# Antibody Fv variants against a DUF3127 domain-containing protein

The target is a DUF3127 domain-containing protein from Bacteroidota: MQLTAKLVQLLPLQTGQGKNGPWKKQDIVVETEGQYPKKVCISIWGDKADEKVLQVGNTLKIDFDVESREYNGRWYTDVKAWKVEAAGGTTFDHDAPPFTDEGPIDSENDLPF

The starting Fv, with VH and VL each numbered sequentially: VH: EVQLVQSGAEVKKPGESLKISCKGSGYNVDEHPIGWVRQMPGKGLEWMGYIDPADDFTRYSEKFKVQVTISADKSISTAYLQWSSLKASDTAMYYCARVEFEDTHIYLIDVWGQGTLVTVSS VL: DIVMTQTPLSLSVTPGQPASISCRSSQSLDEGIYPHALHWYLQKPGQSPQLLIYEVSYRDSGVPDRFSGSGSGTDFTLKISRVEAEDVGVYYCMQSLYGIFTFGQGTKVEIK

Here is the predicted structure of the unmutated complex.
């Protein structure tokens, strides 16, 4: 799955040891594009993102997996990035006219939001 | 059903090594990290760190990072807490603890072992 | 490390009366994606700790409804609506924000 979003927050870096050497987890908060932006927290394990790319305010292109686990009848969902890149493109202001080329139907073939 | 069974009490002298164990049963060991909690005599609970047996990912609280080694053998569903050289200040009760959902942003302890009392005296 | 401060550290309660325990964190636990990273444990005399309340307000399986949790940000409360003899022990809050846990000092609850 893929989304394009603006990086709005870096959460504290988590580190430890694994069988293949040091591990790390960088959780990030991104904000989706459009008239009604949504915040998404995404976990980045290991070296899936260049630190230079992870600057607050950057627009990112993120490839991710989604998985849920259950505890006491409640479901908890993780969004895990396996690739993070700078979008390198122009972003629109929240007040800019939404691009609706091919309409919302084509969003079935695009990033979910 | 889900149980954590710890090795028995230990009486040791300063400078000796020690490895205590925590065996899990009634669940898939790959799904839950195992952590360790220290309780010094008459004191509160202190988190030491955990291991994820699936990948041997370990994470220590900063206080314990160089004092102990946390390890696991997932083939026998067992986690370990280990000292290379005990001190009198290591006298405490040690609990193992099952951690829920490291990957789901839920970090709580849902099952505790019965405790292993470690006494270090000259 | 996030410091957890409990008050009171000791509480003597007449049977059937309510009890209230406060837990304060050195930083907000509502930061980022872990808005509910506060849990309560009970250690009865001579026993291992046990989970009571997770994520501020959810009772674990088998925990009586006389136990309730509330709070947000830096301030959290555990309440026992009517203390019974089996509720004696030390109560700990624990934060799990960012995966390194810290416990409060504990609150010893006794029957007078």

All structures here are models, and the binding outcomes drawn from them are predictions rather than measurements.

## CDR-H3 near target R69 and K80

The first variant combines VH F101S/D103Y, and its predicted effect is negative relative to the starting design. At the start, VH F101 only grazes target R69, while VH D103 forms a salt bridge with target K80. The variant cannot be placed on the target with confidence, so its contacts are unknown. Losing the charge pair may contribute, but the two substitutions cannot be separated. The starting design remains the template, meaning the best design so far, on which each variant is built and against which it is judged.

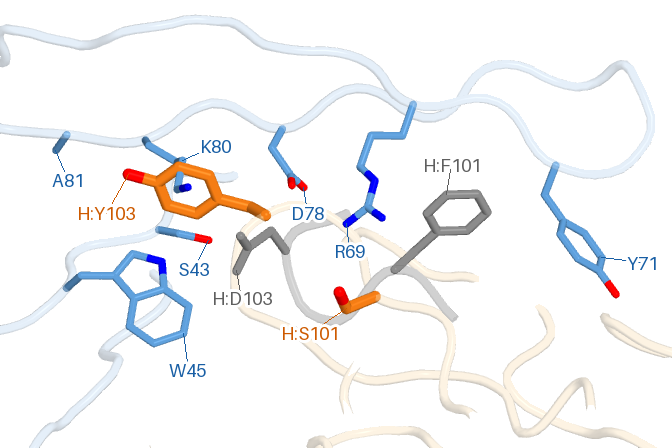
VH F101S/D103Y is overlaid on the template's pose near target R69, D78 and K80, with old side chains gray, new ones orange and target residues blue. These views use one predicted model apiece and draw its polar contacts as dashes; the description keeps to bonds found in a majority of the models.

## The VL loops at target R74 and C41

VL E55K, in CDR-L2, is strongly disfavored by the calculation. The glutamate forms a salt bridge with target R74, and it both hydrogen-bonds to and rests against target Y76. Lysine would put a positive charge beside that arginine, and the resulting repulsion may be why no reliable pose emerges. The template keeps VL E55.

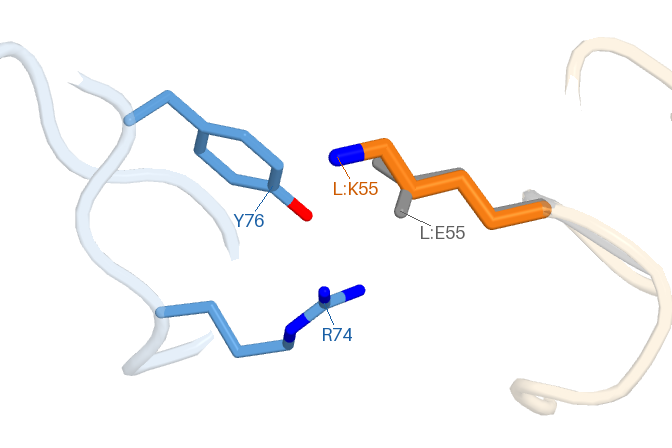
VL E55K is overlaid on the template's pose beside target R74 and Y76.

For VL I33F, in CDR-L1, the predicted effect is negative. Isoleucine lies against C41 on a target strand, whereas the phenylalanine variant has no dependable binding geometry. Both side chains are hydrophobic, which suggests that the size or shape of the ring is the difficulty. Isoleucine stays.

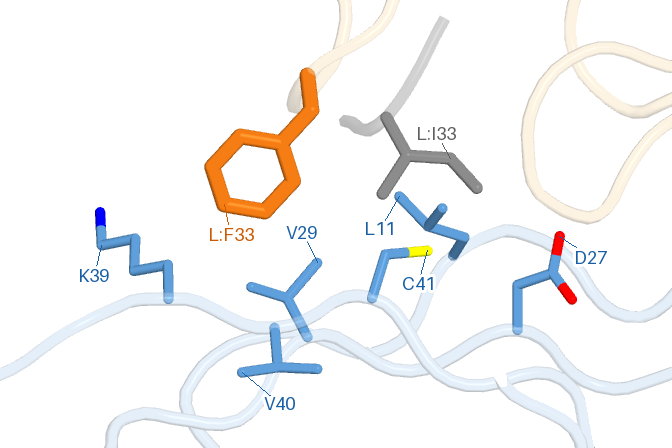
VL I33F is shown with target K39, V40 and C41 and their neighbors.

## Around target Y71, Y76 and D78

The calculation favors VH E102L, in CDR-H3. Glutamate has no consistent partner on the target, but leucine settles against target Y71 and Y76. Tyrosine rings offer broad nonpolar faces, which leucine can probably cover without the cost of stripping water from a charge.

Other contacts shift too. VH T104 gains hydrogen bonds to target K25 and S43, and VL Y34 meets target C41. Meanwhile, the hydrogen bonds from VH E31 to target R69 and from VH Y107 to target K25 disappear, as does the packing of VH I106 against target Y76. This variant becomes the template.

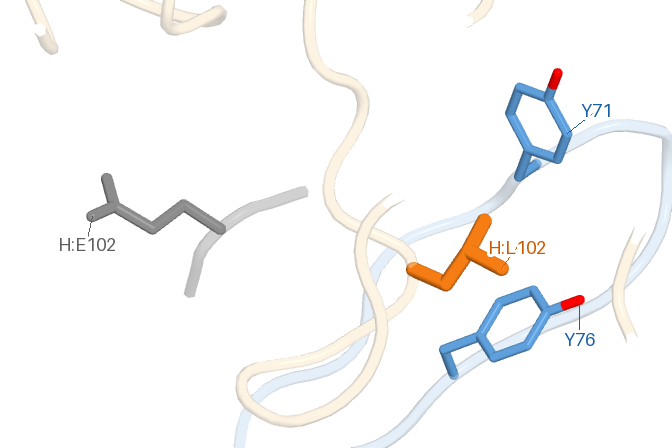
VH E102L appears beside target Y71 and Y76, with the earlier binder overlaid on the new pose.

Pairing VH D103S with VL Y34L has a positive predicted effect. In the current template, VH D103 sits close to another negative charge, target D78. The small, neutral serine only brushes target Y76 and D78, plausibly relieving that repulsion. In CDR-L1, leucine preserves the contact that tyrosine makes with target C41.

Elsewhere, VH T58 gains a hydrogen bond to the backbone of target Q17 and VL D60 gains one to target Y71, while the backbone of VH F101 loses its bond to target R69. This variant alone cannot divide the credit, and both substitutions enter the template.

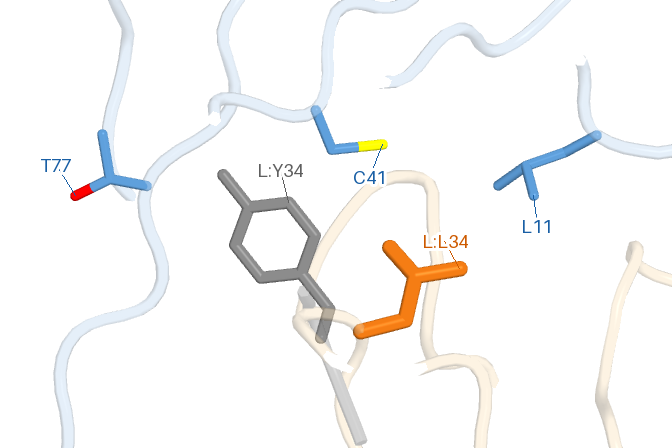
VL Y34L is shown with target L11, C41 and T77.

VH S103K together with the framework substitution VL Y54E is strongly disfavored. The lysine reaches target Y76. The glutamate keeps tyrosine's contact with target Y71 and adds a salt bridge to target R74 and a hydrogen bond to target Y76. Target R69 also gains bonds to VH E100 and the VH F101 backbone.

However, VH H105 loses its hydrogen bond and packing with target D27, and VL Y58 loses its hydrogen bond to target R74. These losses, or an extra acid next to VL E55, may outweigh the gains, though the contacts do not clearly explain so large a drop. Neither substitution is kept.

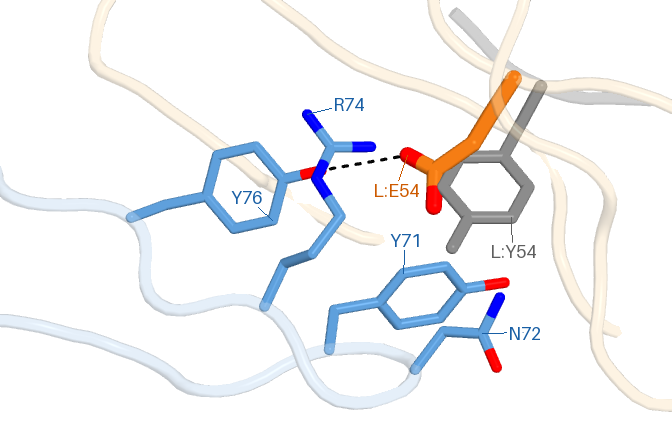
VL Y54E is shown among target Y71, N72, R74 and Y76.

With VH L102F, the predicted effect is negative. Phenylalanine touches target Y71 and Y76 just as leucine does. Hydrogen bonds form from the VH F101 backbone to target R69 and from VL Y54 to target N72, but VH T104 loses one to target D78. The larger ring may nudge the loop out of its preferred fit, and leucine is retained.

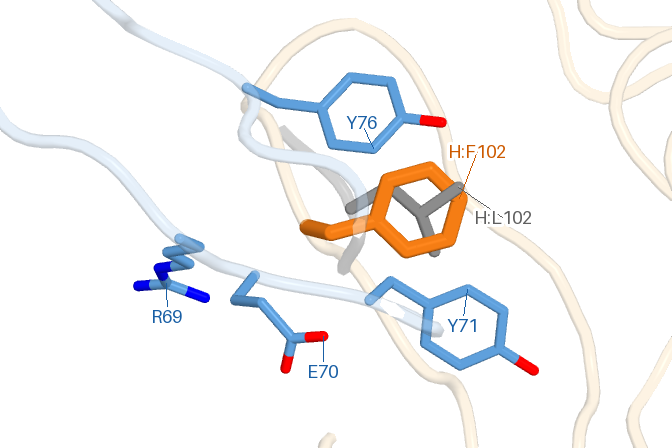
VH L102F is shown near target R69, Y71 and Y76.

The calculation strongly disfavors VH S103Y combined with VL Y54I. In the template, the serine lightly touches target Y76 and D78, and VL Y54 leans on target Y71. The variant yields no trustworthy pose. Crowding at VH 103 and loss of the ring at VL 54 are both plausible causes, and the template is unchanged.

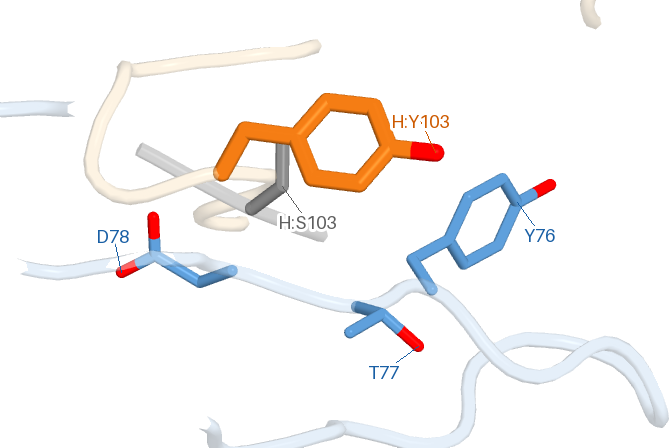
VH S103Y is shown alongside target Y76, T77 and D78.

## CDR-H3 from target R69 to D78

VH F101P is favored by the calculation. Like phenylalanine, proline lies against target R69, and its backbone now hydrogen-bonds to that residue as well. Proline restricts backbone rotation, so it may hold the loop in a shape that presents its carbonyl to the arginine. The substitution joins the template.

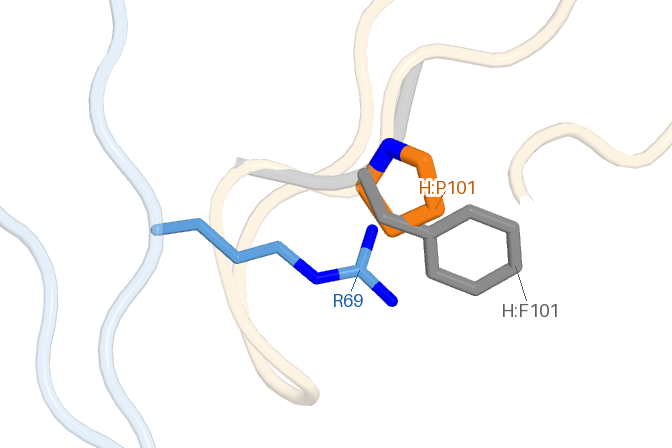
VH F101P is shown next to target R69.

VH S103D, which restores the starting residue, has a negative predicted effect. Aspartate makes fuller contact with target Y76 than serine does, and VL E55 also gains packing there, but the new carboxylate lies close to target D78. Because this substitution is made alone, it supports the inference that removing like-charge repulsion helps in the earlier pairing of VH D103S with VL Y34L. Serine stays.

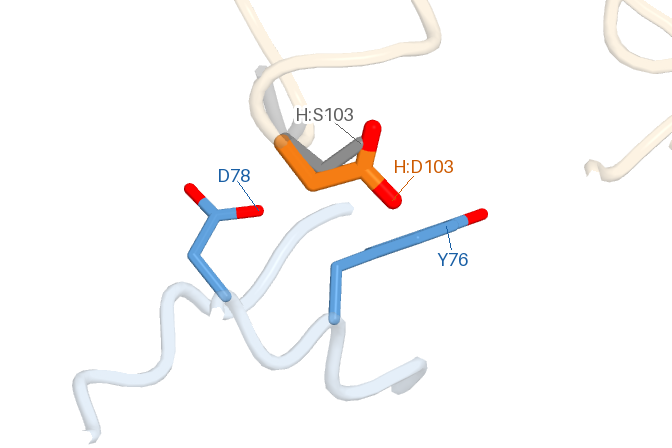
VH S103D is shown with target Y76 and D78.

## CDR-L3 at target P12 and Q14

The calculation disfavors VL Y98V. Tyrosine spans target P12 and Q14, while the shorter valine reaches only P12. The loss of covered surface probably accounts for the result, and the template keeps tyrosine.

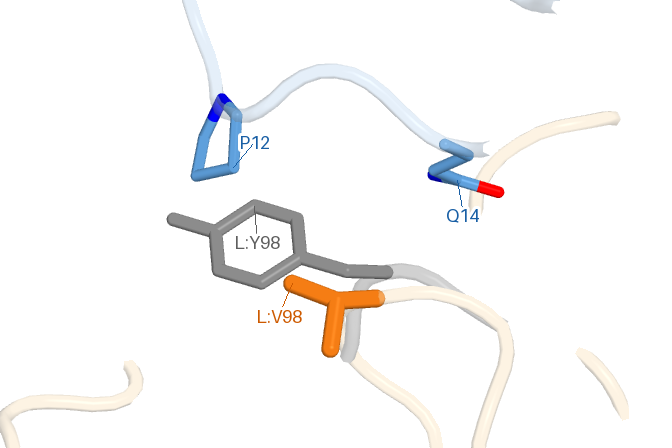
VL Y98V is shown beside target P12 and Q14.

## Loop positions near target Y76, W23 and N72

The predicted effect of VH I106L, in CDR-H3, is neutral. Isoleucine rests against target Y76 in this template, and leucine does likewise. The site appears to accept either branching pattern, and the substitution is not carried forward.

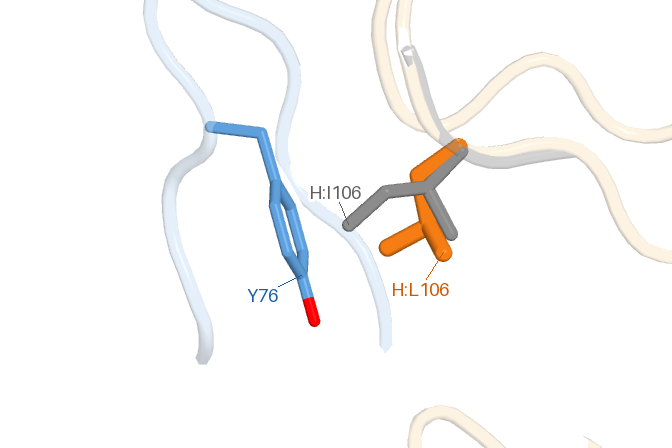
VH I106L is shown next to target Y76.

VH F57A, in CDR-H2, is neither favored nor disfavored. The ring covers target G18 and W23, whereas alanine only skims these and target Q17. VH P101 also loses its packing against target R69. The contacts do not explain why these losses cost so little. The template retains phenylalanine.

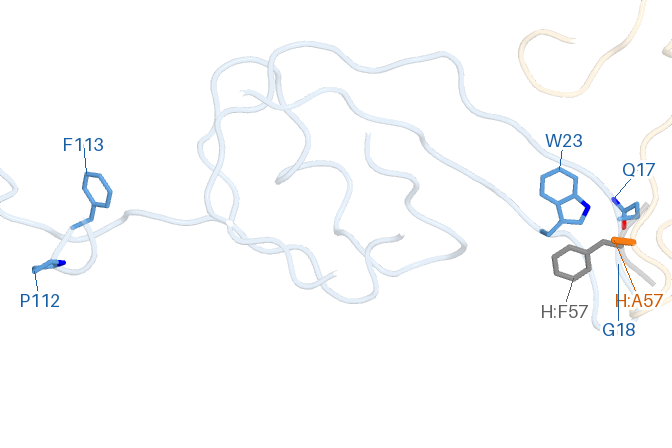
VH F57A is shown with target residues including Q17, G18 and W23.

VL R59D, in CDR-L2, leaves the prediction essentially unchanged. Arginine scarcely reaches target N72, and aspartate makes no lasting contact. Unlike VL E55K, this charge reversal removes no salt bridge to the target, which may be why it is tolerated. It is not adopted.

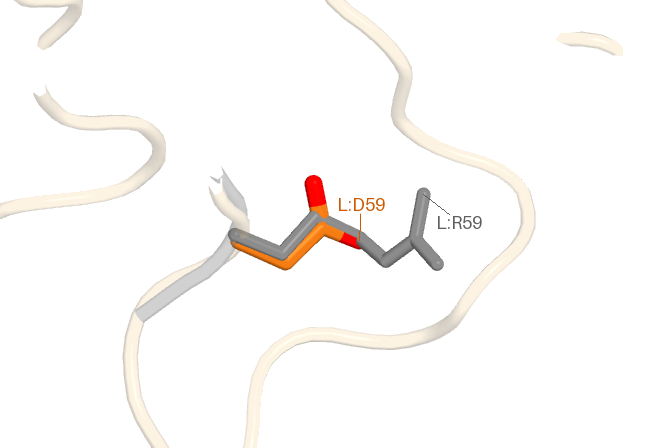
VL R59D is shown with no target residue close enough to draw.

## The interface as a whole

The best design carries VH F101P/E102L/D103S and VL Y34L, and the calculation strongly favors it over the start. Its sequence is: VH: EVQLVQSGAEVKKPGESLKISCKGSGYNVDEHPIGWVRQMPGKGLEWMGYIDPADDFTRYSEKFKVQVTISADKSISTAYLQWSSLKASDTAMYYCARVEPLSTHIYLIDVWGQGTLVTVSS VL: DIVMTQTPLSLSVTPGQPASISCRSSQSLDEGILPHALHWYLQKPGQSPQLLIYEVSYRDSGVPDRFSGSGSGTDFTLKISRVEAEDVGVYYCMQSLYGIFTFGQGTKVEIK

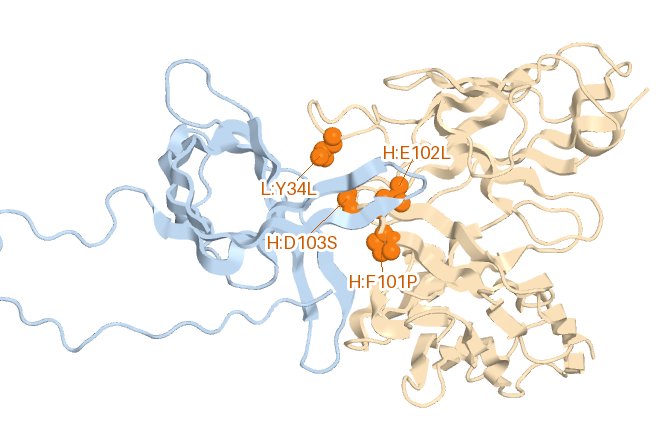
The whole complex shows the target in pale blue and the binder in pale orange, with side chains that differ from the start as orange spheres.

This confidently modeled interface centers on target Y71 and Y76, which are contacted by VH E100, L102, I106 and L108 and by VL Y54, E55 and D60. VH T104 and H105 hydrogen-bond to the target strands at K25, D27, S43 and D78. CDR-H2 engages target Q14, Q17 and W23, while VL I33 and L34 cover target C41.

In CDR-H3, the predictions favor proline at VH 101, leucine over glutamate or phenylalanine at VH 102, and a small neutral residue such as serine at VH 103. In VL, they favor isoleucine over an aromatic ring at 33, an acid over a base at 55, and a side chain at 98 large enough to span target P12 and Q14. VH 57, VH 106 and VL 59 tolerate the substitutions tried.

The predictions argue against placing a negative charge beside target D78 or a positive one at VL 55, near target R74. Tyrosine is also the safer choice at VL 54, since both variants that replace it are strongly disfavored, although each changes VH 103 too.